The target is a flavodoxin-like fold domain-containing protein from Tannerella serpentiformis.

Target sequence: MKTLILLTHENYPASKANRALLESLPEGAPVVIRNLYEMYPNGRIDVAAEQSLAEQFDRIIFQYPMYWYDVPAFFKKWIDEVLAFGWAFGTREALRGKSIGLVITTGSPRETFTREQAGFTIEESALPVIATIRYVQAQYIGLVALCNGDNLDPAEVAESRAAYQRLVLGK

Starting minibinder sequence: MRLSPEEIAAIVDEARRKRPNAPGVHLGFENAPSGPREPVLNPRRANGEVYISLTGDDFSIQVWADTKAEALEKLRRRLEKL

Computed backbone of the complex, before any changes:
Amino acid sequence: MKTLILLTHENYPASKANRALLESLPEGAPVVIRNLYEMYPNGRIDVAAEQSLAEQFDRIIFQYPMYWYDVPAFFKKWIDEVLAFGWAFGTREALRGKSIGLVITTGSPRETFTREQAGFTIEESALPVIATIRYVQAQYIGLVALCNGDNLDPAEVAESRAAYQRLVLGK
Amino acid sequence: MRLSPEEIAAIVDEARRKRPNAPGVHLGFENAPSGPREPVLNPRRANGEVYISLTGDDFSIQVWADTKAEALEKLRRRLEKL
């Protein structure tokens, strides 16, 4: 089973959280990491190439930092353009039956994401993406979060790495 | 940091030779990093590490090293196993 990690991070080399997660994966795992910002530095997405590539993986992980309680704008652009009528839904359902999971990193501590503080949990913030996954007939397989990215707690890192490996490798 | 045209060609040619049925190959390289303009909750510049990524249709390689020469050697070793 092959996994595509669609990473949307404008400066991945500076991301402690995303690096901690990605480096937890064993060398030689059947995983391809594709950073949209590295692939499309001018912001122009090759829709046909992205569609063709996505068809080749059994599992897709959308991995991104939370920006204003939502996805990064460039990931939203990918969703809008790539998950098009006639491929993702309508006359074709090219992602039907694929497993899709989410990995979200935050700058804020985990405690921020309660109804009393942020007004919602991290998973609630992802409901529009989860709905999109289900609408294209893919299987939503879960969400892993790693919070407080510039002041990582080693215990949270270890826990999130374990969950990340299970999500990415299909456990 | 910059890779020479010869370095780029050698890397891309080896990757395509190893994966002739997956023609898309993209090479990214940076010093890690100048950093975001805004502190993203105090981002760390760990030590000026070199980062090279090589992404194809059915593989990806990321290497980190203290120098360009070390990063290229790590990349070469990973390419051999491809």
């Amino acid at each position: 089973m092959k996994t595509l990690i669609l990473l949307t991070h404008e400066n991945y080399p500076a991301s402690k959280a995303n690096r901690a997660l990605l480096e937890s994966l064993p060398e030689g795992a059947p995983v391809v990491i594709r950073n949209l910002y590295e692939m499309y530095p001018n912001g122009r997405i090759d829709v046909a190439a992205e569609q063709s590539l996505a068809e080749q993986f059994d599992r897709i992980i959308f991995q991104y930092p939370m920006y204003w309680y939502d996805v990064p704008a460039f990931f939203k652009k990918w969703i809008d353009e790539v998950l098009a009528f006639g491929w993702a839904f309508g006359t074709r359902e090219a992602l039907r039956g694929k497993s899709i999971g989410l990995v979200i990193t935050t700058g804020s501590p985990r405690e921020t994401f309660t109804r009393e503080q942020a007004g919602f949990t991290i998973e609630e913030s992802a409901l529009p993406v989860i709905a999109t996954i289900r609408y294209v007939q893919a299987q939503y397989i879960g969400l892993v979060a790693l919070c407080n990215g510039d002041n990582l707690d080693p215990a949270e890192v270890a826990e999130s790495r374990a969950a990340y490996q299970r999500l990415v490798l299909g456990k | 940091m910059r890779l020479s045209p010869e370095e780029i060609a050698a890397i891309v040619d080896e990757a395509r030779r190893k994966r002739p049925n997956a023609p898309g190959v993209h090479l990214g390289f940076e010093n890690a990093p100048s950093g975001p303009r805004e502190p993203v909750l105090n981002p760390r510049r760990a030590n000026g590490e070199v980062y090279i990524s090589l992404t194809g249709d059915d593989f990806s390689i990321q290497v980190w090293a203290d120098t360009k020469a070390e990063a290229l050697e790590k990349l070469r070793r990973r390419l051999e196993k491809l």

Every structure and every effect on binding described here is a computed prediction, and none has been measured.

The first candidate changes the binder's S to N at position 60 and W to Y at position 64. Here's my read on the pair: probably a large loss in predicted affinity against the starting design, which remains the template. Both positions lie on strand 3. S60 rests against target V32 and I33 and hydrogen-bonds to the I33 backbone, while W64 covers target Y12, P13 and R19 and hydrogen-bonds to target E23. The candidate has no reliable bound arrangement, so there are no new contacts to compare. Asparagine may fit poorly so close to the target's backbone, but either replacement could be responsible.

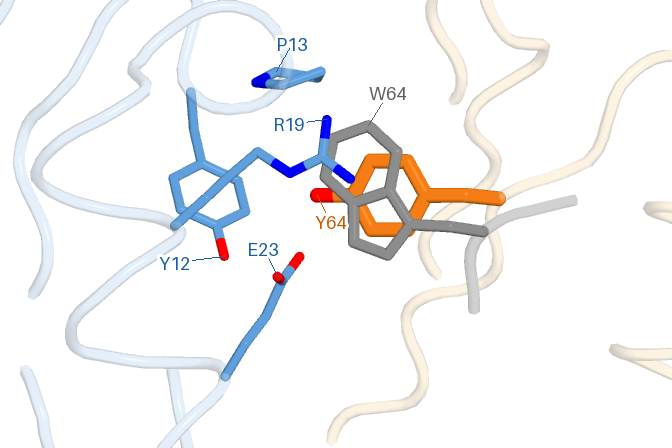
W to Y at position 64 beside target Y12, P13, R19 and E23, with the old side chain gray, the new one orange and the target's residues blue. The close-ups each come from a single predicted structure, whose polar contacts are dashed; a bond that most other predictions lack is treated as absent in the text.

The next candidate makes two loop replacements, R to K at position 44 and F to V at position 59. On the matter of these two, predicted binding suffers badly. In the template, R44 has no stable contact with the target and F59 only grazes target V32, yet the altered binder cannot be placed with confidence. The contacts do not explain this. The phenylalanine might support the binder's own structure just before strand 3.

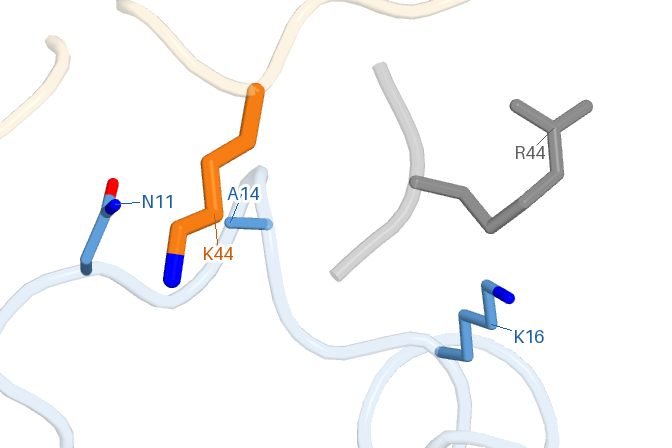
R to K at position 44, overlaid on the template's pose, near target N11, A14 and K16.

For R to Q at position 44 alone, the predicted call is improved binding, and this candidate becomes the template. Where arginine has no steady partner, glutamine lies against target P13. The binder also shifts: its V40 meets target M39, its N42 meets target E38, and its H26 comes away from M39. A shorter, neutral side chain may sit more comfortably by the proline, though the gain could also come from the repositioning.

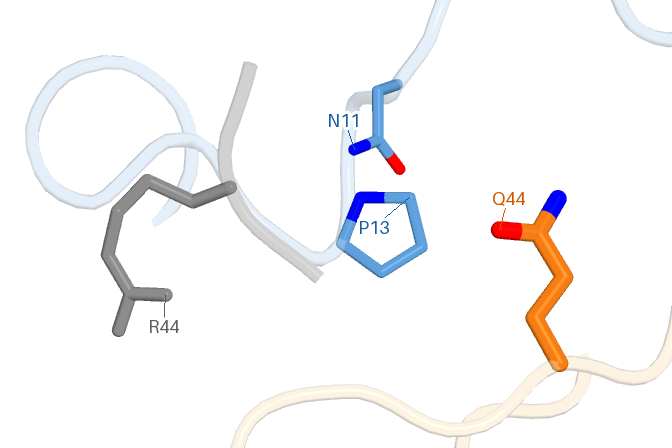
R to Q at position 44 near target N11 and P13, with the earlier binder overlaid on the candidate's pose.

Here's my read on V to H at position 25 together with S to L at position 60: probably a steep drop in predicted affinity. The binder's V25, in a loop, only brushes target S52, whereas S60 holds the hydrogen bond to the backbone of target I33. No dependable pose emerges after the change. Leucine is bulkier than serine and its side chain cannot make that bond, which makes it the likelier cause, although the histidine is not ruled out.

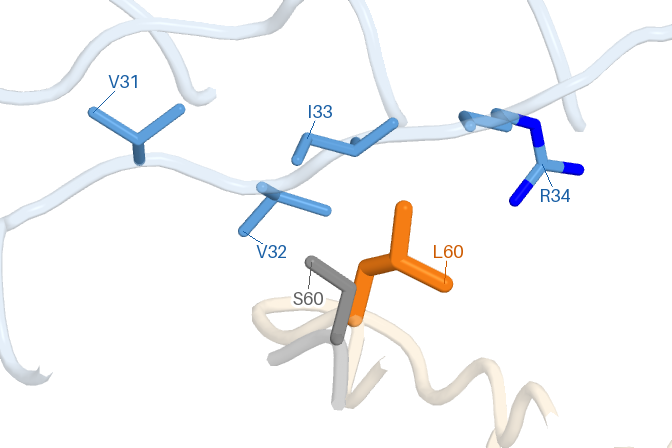
S to L at position 60, overlaid on the template's pose, beside target V31, V32, I33 and R34.

On the matter of S to Y at position 60 with W to N at position 64, modelled binding suffers heavily. The pair puts a large ring where serine fits against target V32 and I33, and removes the ring that covers target Y12, P13 and R19. The binder's placement becomes uncertain. Crowding at one site and lost nonpolar surface at the other are both plausible, and their effects cannot be separated.

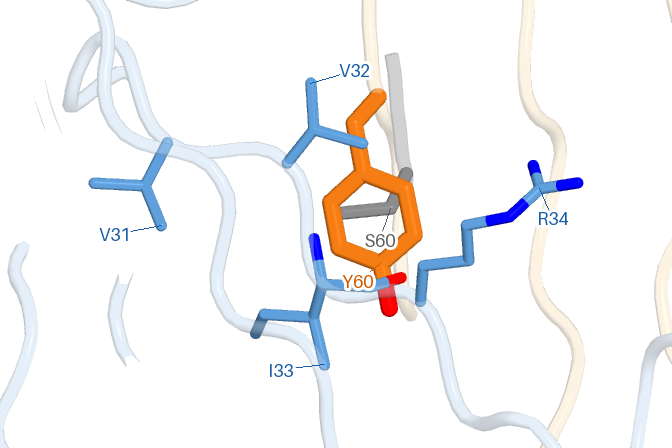
S to Y at position 60, overlaid on the template's pose, beside target V31, V32, I33 and R34.

For Q to M at position 44 with E to D at position 49, the predicted call is much weaker binding than the template's. Methionine gives up glutamine's contact with target P13 and only skims target R19 and E23. On strand 2, E49 forms a salt bridge with target R19, but aspartate finds no lasting partner, perhaps because it is one carbon shorter. The binder moves, so that its H26 engages target E38 and M39 while its V40, N42 and A46 lose their contacts. The broken salt bridge is a reasonable suspect, but it is not isolated.

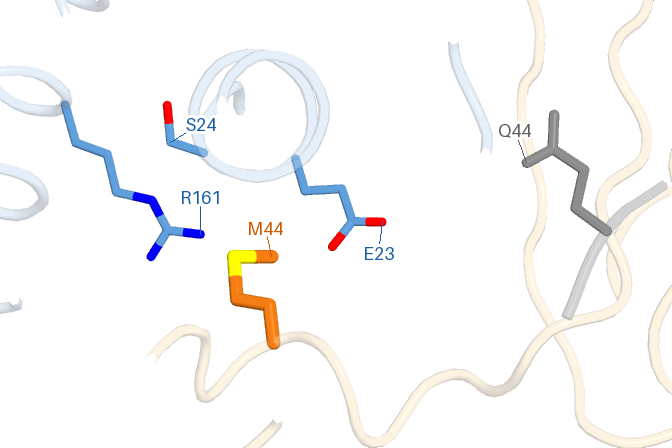
Q to M at position 44 near target E23, S24 and R161, with the earlier binder overlaid on the candidate's pose.

Another candidate combines G to V at position 28 with W to F at position 64. Here's my read: probably a gain in predicted affinity, and both replacements join Q44 in the template. On strand 1, valine reaches target E38, where glycine offers no side chain. Phenylalanine keeps the packing against target Y12, P13 and R19 and gives up the hydrogen bond to target E23, so that bond appears dispensable here. As the pose adjusts, the binder's H26 bonds to the backbone of target E38 and touches target M39, and its Y51 gains a hydrogen bond to E38. The binder's V40, N42 and Q44 lose their packing. Neither replacement can take the credit alone.

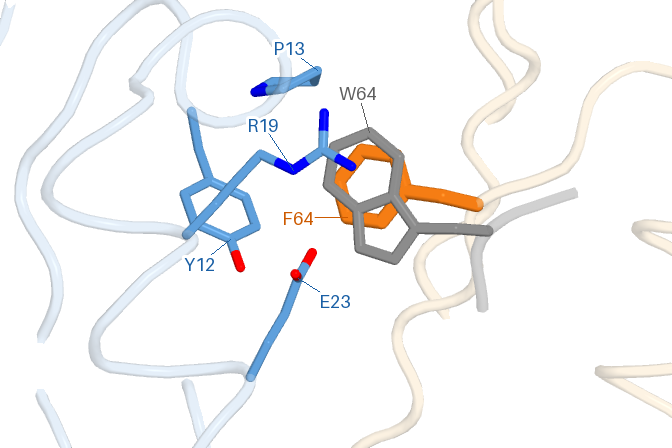
W to F at position 64 beside target Y12, P13, R19 and E23.

On the matter of E to F at position 30 with F to T at position 59, predicted binding suffers severely. On strand 1, the new phenylalanine turns a glancing touch on target P13 into real packing, and the binder's T55 picks up target R34. Threonine at 59 grazes target V32 much as phenylalanine does. These contacts do not account for the loss. Both candidates that replace F59 fare very poorly, which suggests a structural role for its ring, though each carries a second replacement.

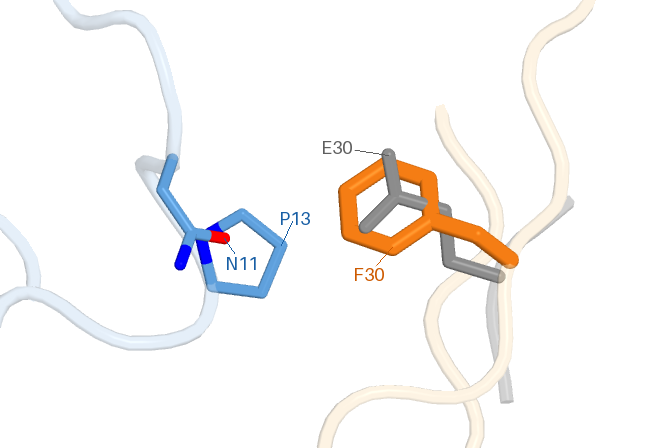
E to F at position 30 near target N11 and P13.

For S to E at position 60 by itself, the predicted call is greatly weakened binding. The template's serine fits against target V32 and I33 and bonds to the I33 backbone, while the glutamate version has no trustworthy pose. This time the loss belongs to position 60 alone. Asparagine, leucine, tyrosine and glutamate are all larger than serine and all appear in large predicted losses, so the simplest inference is that there is little room beside this target strand.

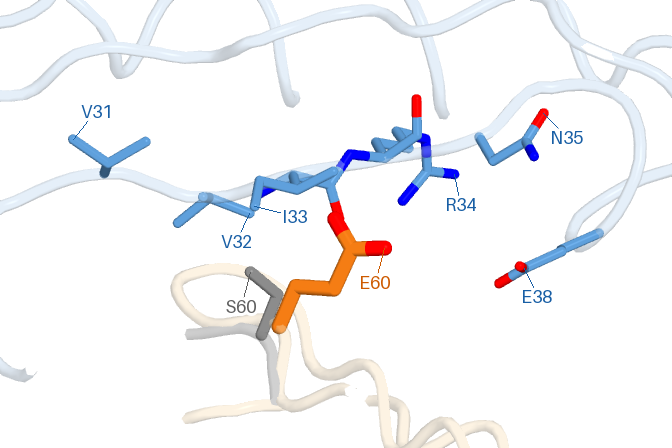
S to E at position 60, overlaid on the template's pose, beside target V31, V32, I33, R34, N35 and E38.

Here's my read on Y to I at position 51 with R to K at position 78: probably a major loss in computed affinity. Y51, on strand 2, lies against target Y12, P13 and E38 and hydrogen-bonds to E38. R78, on helix 3, leans on target E27. With both replaced, the binder cannot be positioned reliably. Isoleucine has neither the ring nor the hydroxyl, while lysine at least keeps the charge, so I suspect position 51 more.

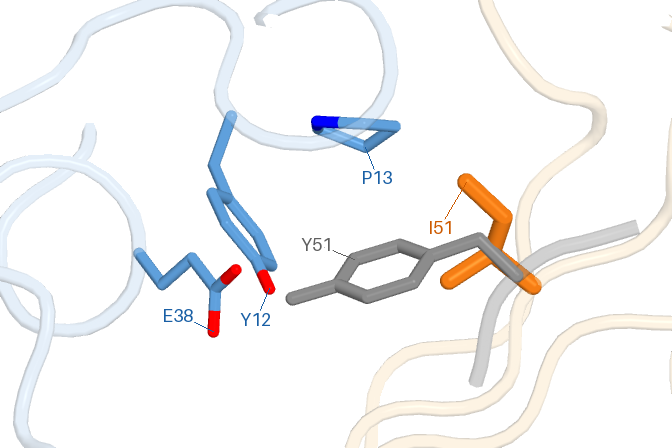
Y to I at position 51, overlaid on the template's pose, beside target Y12, P13 and E38.

On the matter of A to V at position 32 with P to A at position 39, predicted binding improves, and both pass into the template. At binder position 32, on strand 1, alanine makes no steady contact, but valine reaches target P13. Binder position 39, in helix 2, has no stable target contact in either form. Added nonpolar surface against the proline ring is the visible explanation, though an indirect contribution from position 39 remains possible.

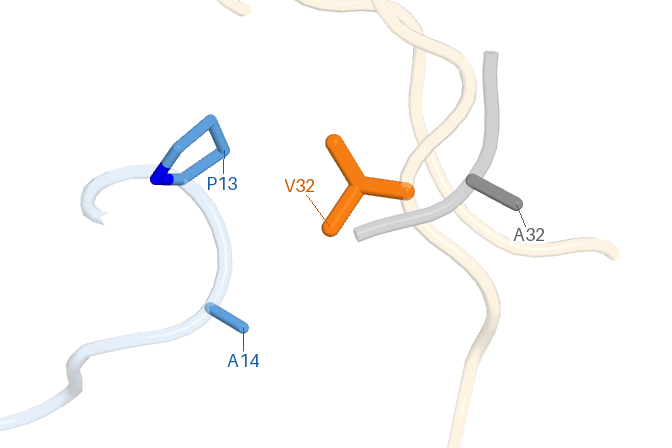
A to V at binder position 32 beside target P13 and A14.

For V to I at position 12 with P to E at position 36, the predicted call is essentially unchanged binding, and the template stays as it is. These positions sit in the binder's helices 1 and 2, and neither engages the target steadily before or after. That probably explains why the added bulk and charge are tolerated.

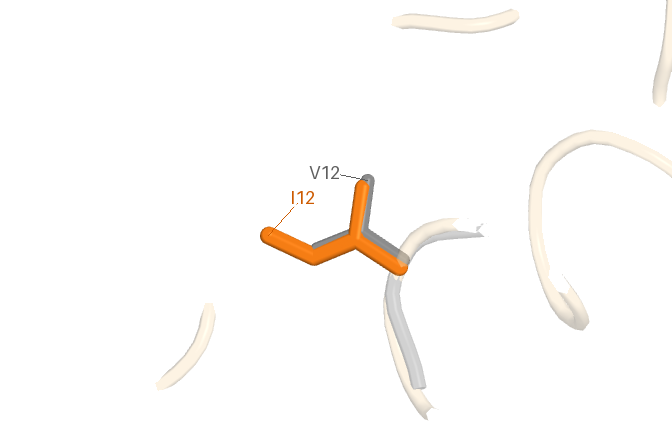
V to I at binder position 12, with no target residue close enough to be drawn.

Here's my read on V to S at binder position 32: probably a loss in predicted affinity. The small, polar serine does not maintain valine's contact with target P13. Because this is a single replacement, it supports the idea that the valine's packing contributes in its own right.

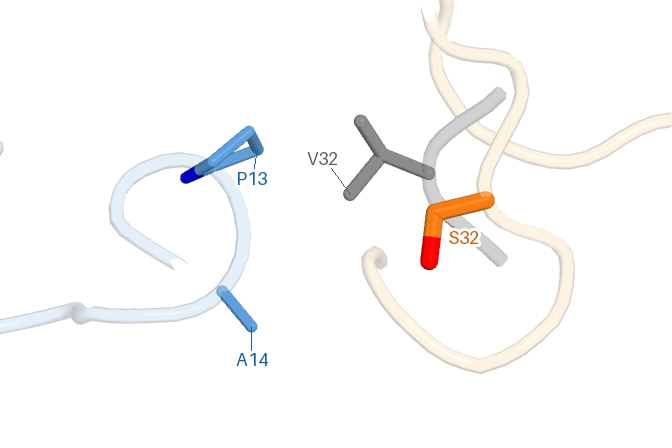
V to S at binder position 32 beside target P13 and A14.

On the matter of V to I at binder position 32, predicted binding is about the same, and the template keeps valine. Isoleucine rests on target P13 as valine does. Taken with alanine and serine, this suggests that the site rewards a nonpolar side chain long enough to reach the proline, with nothing gained from one more carbon.

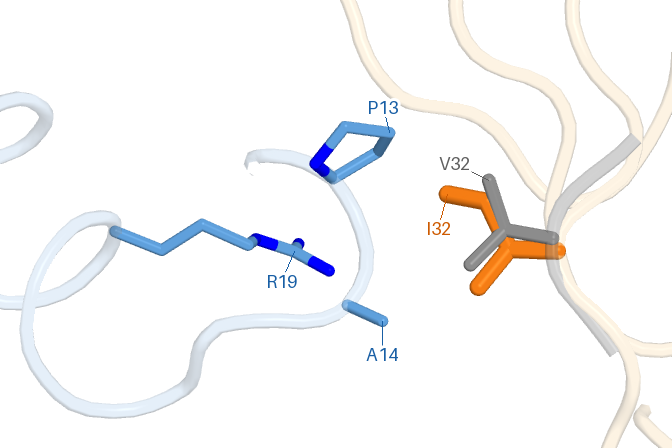
V to I at binder position 32 beside target P13, A14 and R19.

For H to D at position 26, the predicted call is no real change, and histidine stays in the template. From strand 1, H26 touches target E38 and M39 and hydrogen-bonds to the E38 backbone. Aspartate keeps only the M39 contact, while the binder's E30 settles against target P13. Either the histidine's hydrogen bond matters little or the new contact offsets its loss.

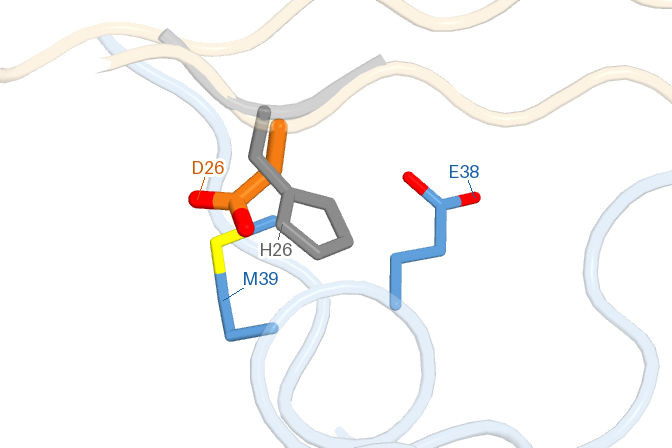
H to D at position 26 beside target E38 and M39.

The best design overall carries G to V at position 28, A to V at position 32, P to A at position 39, R to Q at position 44 and W to F at position 64. Its predicted binding is far better than the starting design's, and its interface is modelled with confidence.

Final sequence: MRLSPEEIAAIVDEARRKRPNAPGVHLVFENVPSGPREAVLNPQRANGEVYISLTGDDFSIQVFADTKAEALEKLRRRLEKL

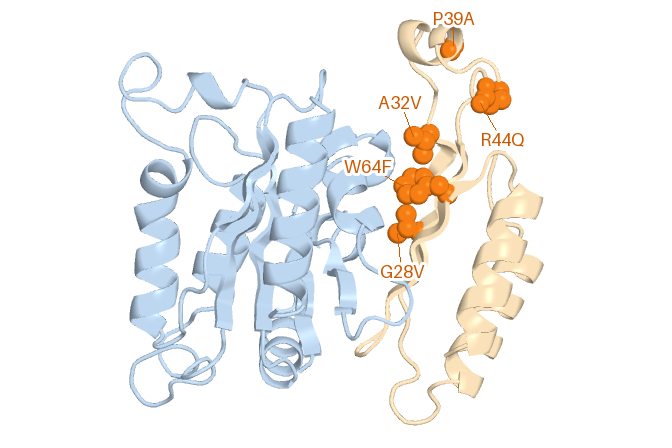
The whole final complex, with the target pale blue, the binder pale orange and the side chains that differ from the start shown as orange spheres.

The predictions favor a binder whose strands cover target Y12 and P13 with aromatic and nonpolar side chains: tyrosine at 51, phenylalanine at 64, and valine or isoleucine at 32. Around target E38 and M39, the favored design supplies hydrogen bonds from Y51 and S53 and packing from V28, T55 and H26, the last of which can also be aspartate. Along target V32 and I33, the predictions favor a small serine at binder position 60 that bonds to the backbone, with Q62 packing alongside. The binder's E49 pairs with target R19 and its R78 rests on target E27, and both are worth keeping, though neither is tested alone.

The clearest things to avoid are a larger side chain at binder position 60, glutamate in particular, and serine at binder position 32. Paired replacements also argue, less directly, against shortening E49 or removing the rings at 51, 59 and 64, even though F59 hardly meets the target.